# Shaping a minibinder to a DUF6950 protein

The surface this binder covers takes in an arginine-rich helix, several short strands, and loops bearing aromatic and basic side chains. It belongs to a DUF6950 domain-containing protein from Burkholderiales, and the sequence here may be a single domain of it. All structures and effects on binding are computed, not measured.

Target sequence: MSLADYIKAHLCTPFKWGEHDCVLFAARWALLATGTDHLAGVSPWRDARAAMRMVRRMGGMQALMDARLARVHVNLARDGDIALYRRCLCIVSGAHLVGPNHHGLEFIKRTEAECAWSLHS

Starting binder, 93 residues: SEEEIRRLQRKLKRILDRLIRRGSRKIERKITLIWDNFYDAFLDEDADFEVDLDEEVEAASNRYFGMLYNMIDEMTLKQLKKMAKLLEKLDNE

The predicted pose of the binder on its target:
Amino acid sequence: MSLADYIKAHLCTPFKWGEHDCVLFAARWALLATGTDHLAGVSPWRDARAAMRMVRRMGGMQALMDARLARVHVNLARDGDIALYRRCLCIVSGAHLVGPNHHGLEFIKRTEAECAWSLHS
Amino acid sequence: SEEEIRRLQRKLKRILDRLIRRGSRKIERKITLIWDNFYDAFLDEDADFEVDLDEEVEAASNRYFGMLYNMIDEMTLKQLKKMAKLLEKLDNE
């Protein structure tokens, strides 16, 4: 499944903690793109507090991502790479970062990425 | 009380629905600011949080309406009261 197909499939899927959130959105894409399940061995969560406690246990979102993927400079990130913006994971797609929102996917300026990780290393 | 909690939860949901429909970039910046300052306080239930709604933020995103909306049922009474004061200010702008 291409990145375009993945984005299209979720374009109108509403955000819900434990079902379609920024960690799950990024992890499911990474599984499709690379075959690696980055949440293997991680217990499911059902709500916001459980999701955030999981991230805290991993040492924060940056530490969670550093344990799983190699850093790439935000200016060198490629389509499909994962980026961080204001505590939430996003997928890089062209001029945008893409992540789940209340009524579907939201598109943020790519230049807002705080840091990024490569699916290609 | 549980009655007050449910009343505030419904109030916050209505306010967020209105703010989403208005969709102004200014409101989106303030929601992003609220999200950024609320994240750690949400997890540490006794922690207070402060938001300077006049702080300038470059990026605007409607992403964080959904995140806040989907946290309302998990907020403590203290968090609901503080969030209501913040969101009412935005609603009245």

Each mutant is made from, and compared with, the working design, meaning the best so far. Replacements are always in the binder.

## Around the target's arginine-rich helix

What happens with E74A in the binder's third helix and Q79N in its fourth?

Result: The mutant ranks far worse. Despite lying near the like-charged target D47, binder E74 rests against D47 and A48 and hydrogen-bonds to the backbone of A48 and R49. Alanine keeps only a main-chain bond to R49. Position 79 just grazes R49 either way, so the lost glutamate is the likelier cause.

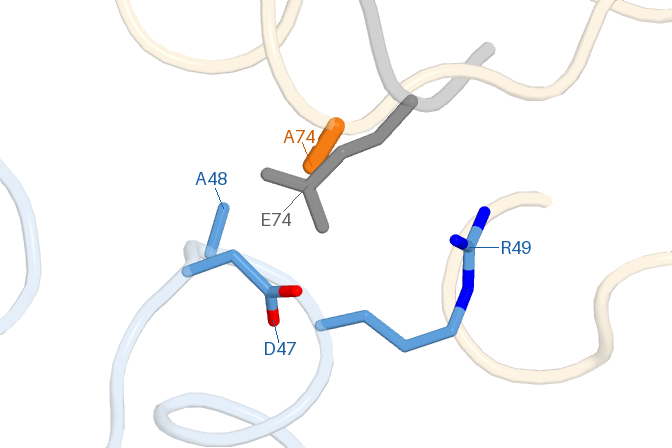
E74A beside target D47, A48 and R49, with the old side chain gray, the new one orange and target residues blue. Each close-up shows one of several predicted models, with close polar atoms joined by dashes; the text follows the consensus of the predictions, so the two can differ.

How does E74R fare alongside I20M in the first helix?

Result: Binding is predicted to be far worse. Originally, binder I20 touches target H102 and E74 meets D47, A48 and R49. Arginine might seem a good partner for D47, but it would also approach the positive R49. The mutant cannot be placed reliably on the target, so neither replacement can be singled out.

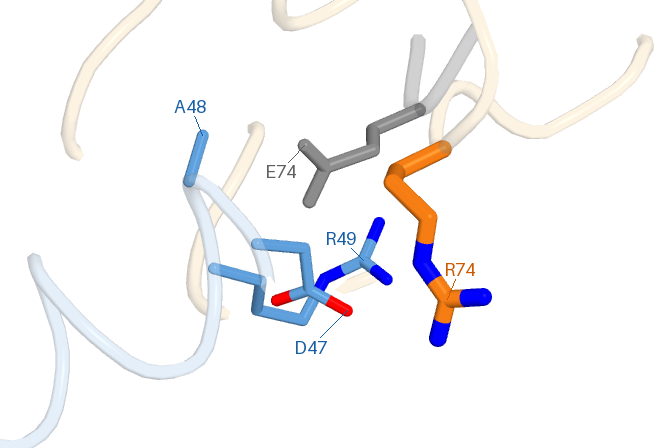
E74R with target D47, A48 and R49.

What does F42W, in the second helix, do alone?

Result: It is expected to reduce affinity sharply. Binder F42 lies against target A48, R49 and M52, and its backbone bonds to R49. With tryptophan, no dependable binding arrangement emerges. The larger ring may fit this spot less well.

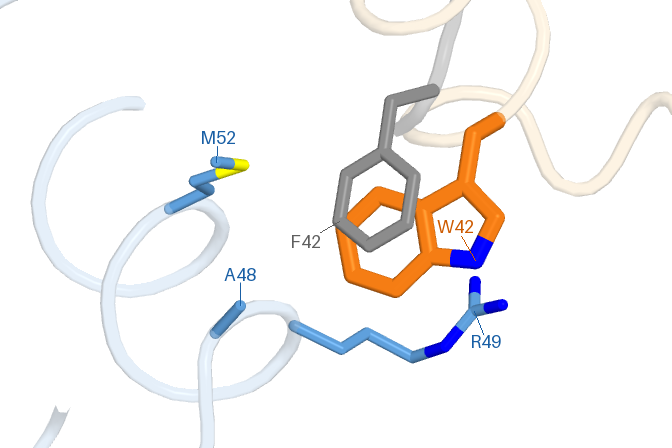
F42W with target A48, R49 and M52.

## Along the target's loops and strands

What comes of G66E and M71H, both in the third helix?

Result: This pair is predicted to weaken binding greatly. Binder G66 skims target F15, N101 and H102, while M71 nestles against W17 and M52. Glutamate could crowd the first site, and histidine brings polarity to the greasy second one. The modelled complex is too uncertain to test either idea.

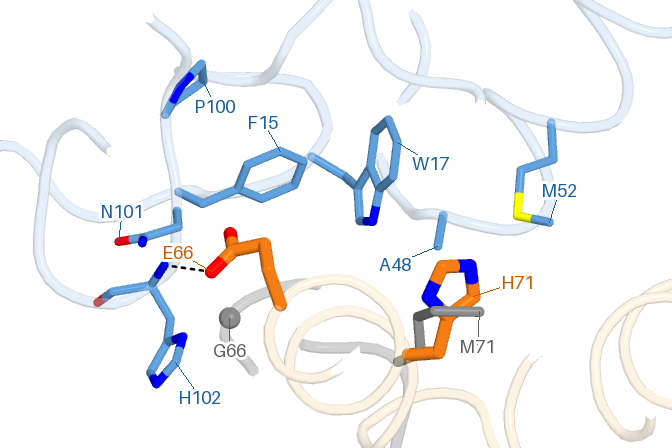
M71H and G66E near target F15, W17, M52, N101 and H102.

How does the design respond to T32L in the second helix?

Result: It is predicted to bind better, and T32L enters the working design. Both side chains touch target R86, but leucine plausibly covers the arginine's hydrocarbon stem more fully, and it generally suits helices better. Elsewhere, binder R63 shifts from target C88 toward G99 and P100.

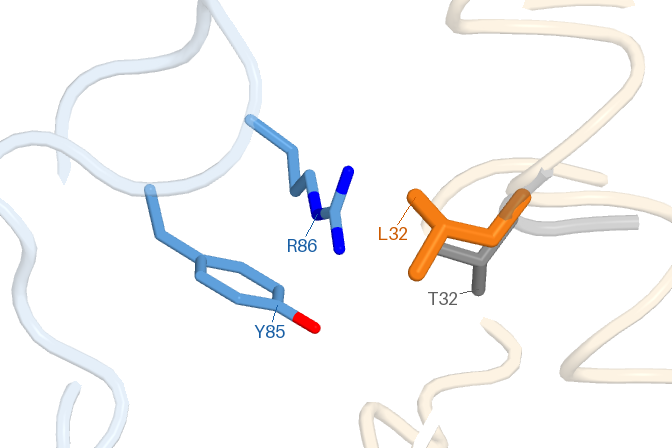
T32L beside target Y85 and R86.

What about the loop replacements D44E and A60Y?

Result: The mutant ranks worse. Glutamate at 44 keeps aspartate's salt bridge to target R56, and tyrosine at 60 only brushes target Y85, as alanine does. A few contacts even appear elsewhere, so the contacts do not explain the decline.

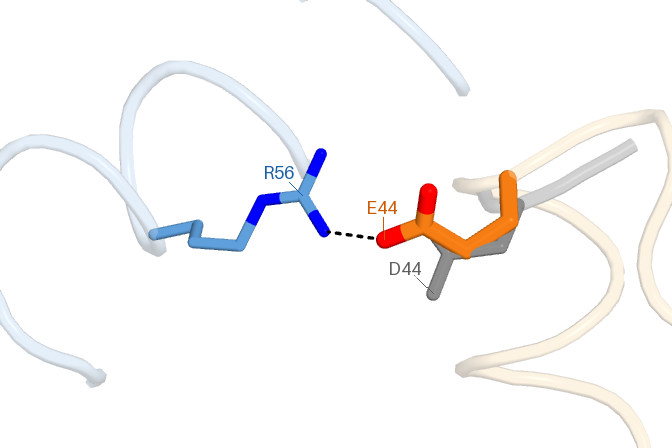
D44E and target R56.

What follows from Y39V with D40S in the second helix?

Result: Together they are expected to reduce affinity. Binder Y39 lies across target M52 and R87, and D40 forms a salt bridge with R87. Valine scarcely reaches M52, and serine has no lasting partner. Both ring and charge leave R87, and either loss could matter.

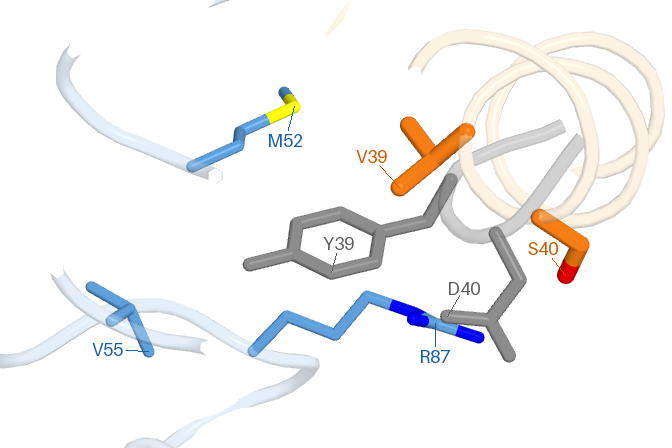
Y39V and D40S with target M52, V55 and R87.

What is the effect of R63M, in the loop before the third helix?

Result: Methionine is predicted to strengthen binding and is carried forward with T32L. Arginine hydrogen-bonds to the backbone of target L89 and P100 and touches G99, N101 and E106. Methionine gives up those bonds and settles among C88, C90, G99, E106 and I108. This largely nonpolar patch appears to prefer an uncharged, flexible side chain.

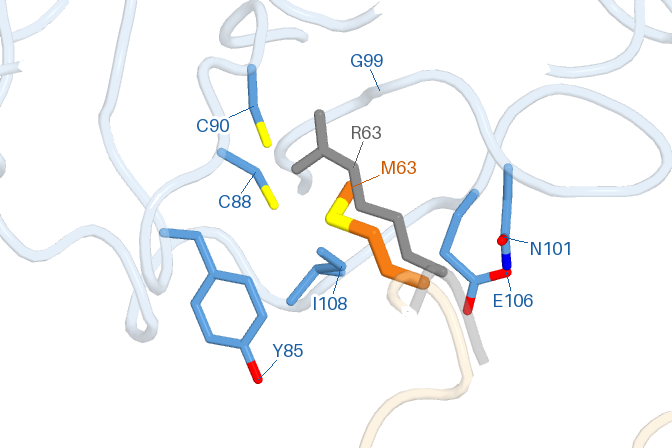
R63M among target Y85, C88, C90, G99, N101, E106 and I108.

## Across both sides of the site

How does F42W behave on this working design when paired with I20L?

Result: The mutant is predicted to bind worse. Leucine at 20 adds target H103 to the existing H102 contact. Tryptophan at 42 still meets target R49 and M52, but loses A48 and the backbone bond to R49. Given its earlier showing alone, F42W is the likelier culprit.

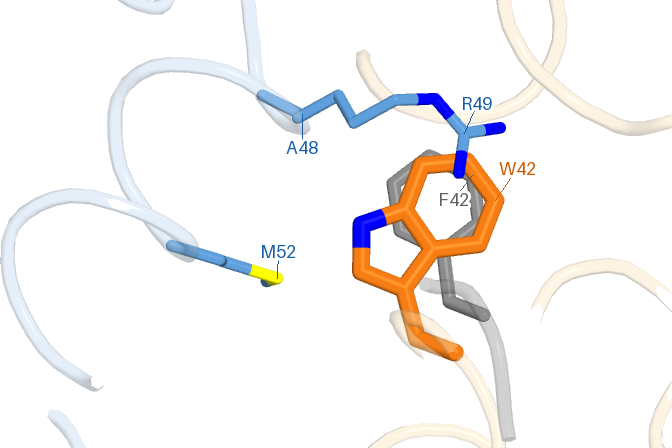
F42W against target A48, R49 and M52.

What does N70Q change in the third helix?

Result: It is predicted to weaken binding. In the working design, binder N70 both touches target F15 and hydrogen-bonds to its backbone. Glutamine keeps the touch but loses the bond, suggesting that an extra methylene carries the amide out of position.

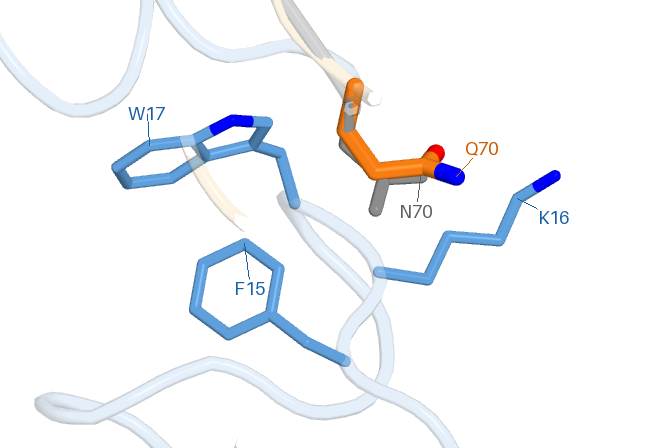
N70Q near target F15, K16 and W17.

Where do K26R, in the second helix, and M63K leave the design?

Result: They leave it ranking worse. Position 26 has no persistent target contact with either residue. Lysine at 63 retains target C88 but loses methionine's contacts with C90, G99, E106 and I108. As with arginine, a charged tip seems less suited to this patch, although K26R may contribute.

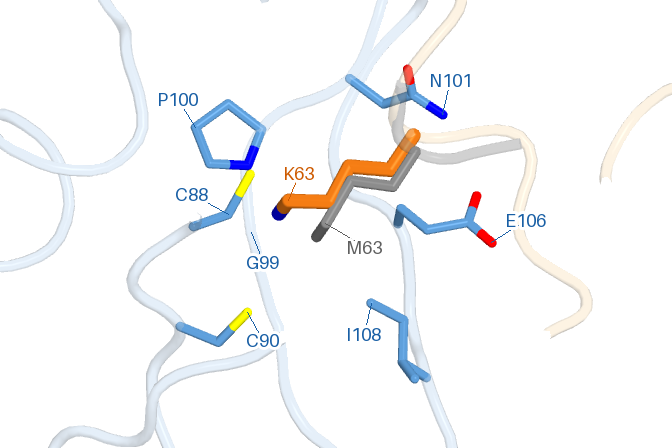
M63K among target C88, C90, G99, E106 and I108.

How do Y64R and E74Q, both in the third helix, work together?

Result: Affinity is expected to fall. Arginine at 64 trades tyrosine's contact with target R86 for Y85 and C88, bringing positive charge near a basic loop. Glutamine at 74 keeps the bonds to the target backbone and adds one to D47, but lacks a negative charge that may suit the helix start near R49. The contacts do not settle which matters.

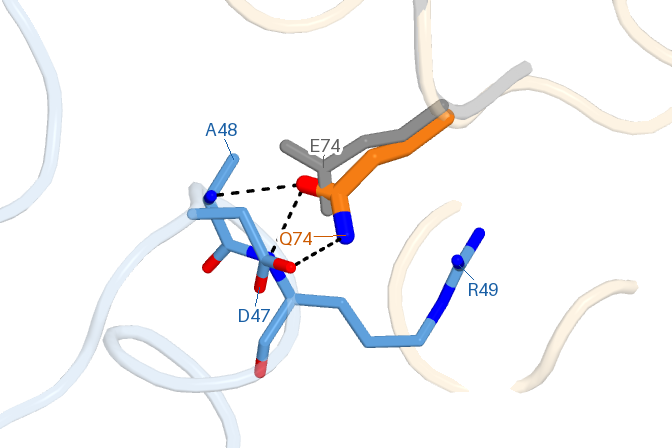
E74Q with target D47, A48 and R49.

What happens when the neighbours F42K and L43F are combined?

Result: The design is predicted to bind far worse. Lysine at 42 abandons target A48, R49 and M52 and only grazes R56. Phenylalanine at 43 takes over the backbone bond to R49 and still touches R49 and M52, but loses leucine's contacts with R53 and R56. Moving the ring along apparently cannot compensate, and lysine may be repelled by these arginines.

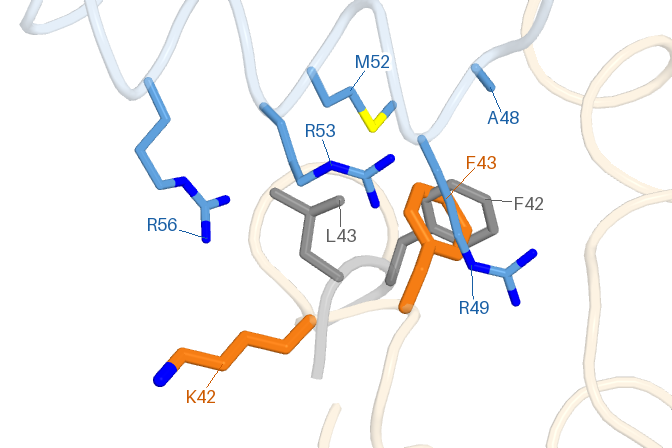
F42K and L43F along target A48, R49, M52, R53 and R56.

What do Y64L and M67P do near the start of the third helix?

Result: The pair is expected to enhance affinity, and both join the working design. Leucine touches target Y85 as well as R86. Proline keeps methionine's contacts with F15 and W17, including the backbone bond, while losing C22 and C88. Proline is often tolerated early in a helix and may stiffen this one, but neither replacement is tested alone.

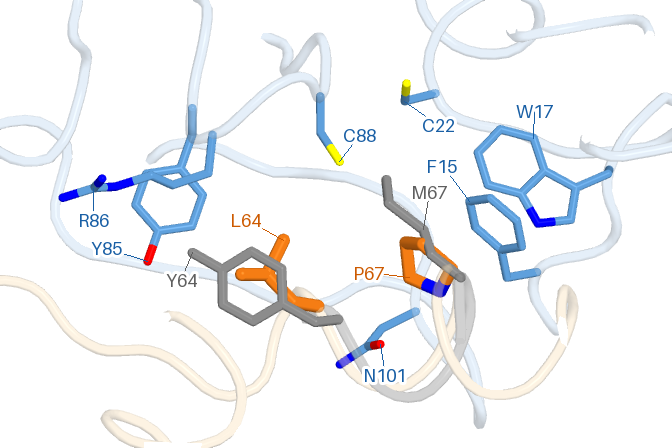
Y64L and M67P with target F15, W17, C22, Y85, R86 and C88.

## At the target's arginine and histidine loops

What results from D36E in the second helix with E58D in a loop?

Result: The mutant ranks about the same and is not kept. The longer acid at 36 switches its salt bridge from target R86 to R87, perhaps an even trade. Position 58 stays without a regular partner on the target.

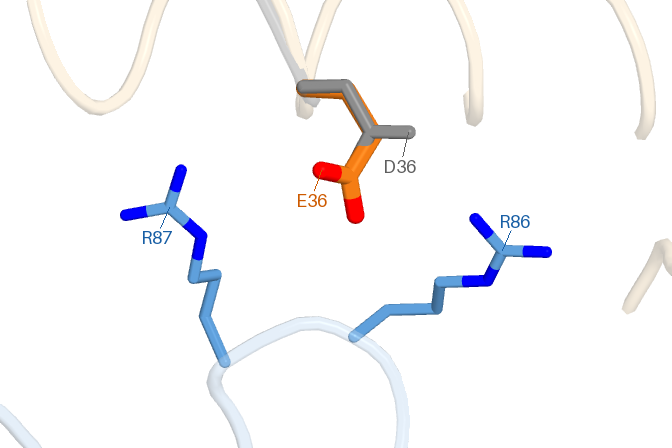
D36E between target R86 and R87.

How do I20Y and Y69F, in the first and third helices, compare with the working design?

Result: Predicted binding is essentially unchanged, so the working design stands. Tyrosine at 20 reaches target H103 as well as H102, and phenylalanine at 69 still touches H102. Unless the effects cancel, neither the added contact nor the lost hydroxyl counts for much.

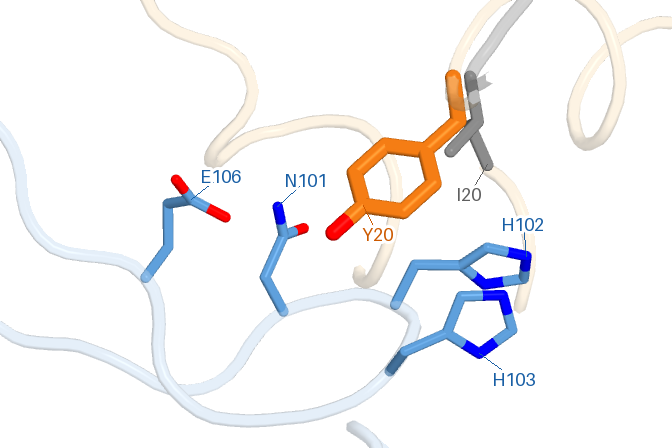
I20Y near target N101, H102, H103 and E106.

## What this target asks of a binder

The best design overall carries T32L, R63M, Y64L and M67P. It ranks far better than the start, and its interface is predicted with confidence.

Final binder: SEEEIRRLQRKLKRILDRLIRRGSRKIERKILLIWDNFYDAFLDEDADFEVDLDEEVEAASNMLFGPLYNMIDEMTLKQLKKMAKLLEKLDNE

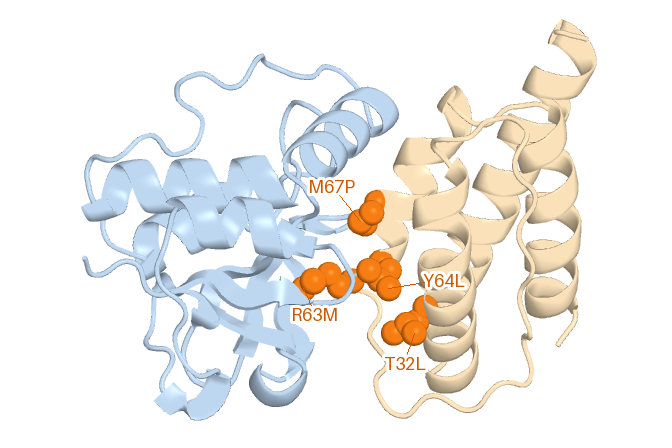
The whole final complex, with the target pale blue, the binder pale orange and side chains that differ from the start as orange spheres.

The predictions favor nonpolar side chains at binder positions 32 and 63: leucine against target R86, and methionine in the patch around C90, V98, G99 and I108. As a pair, L64 and P67 are favored against target Y85, R86, F15 and W17.

Along the target's arginine-rich helix, the models favor keeping binder F42, L43 and E74, although the evidence for L43 and E74 comes from paired replacements. Nearby, binder W35 and M71 cover target W17. The short amide of binder N70 suits the backbone of target F15, binder Y39 and D40 together hold target R87, and acids at 36 and 45 meet the target's arginines. Binder positions 20 and 69 appear more forgiving.

The predictions argue against tryptophan at 42, glutamine at 70 and positive charge at 63. With less certainty, they also disfavor lysine at 42, arginine at 64, shrinking 39 and 40 together, combining G66E with M71H, and removing the glutamate at 74 merely because it lies near target D47.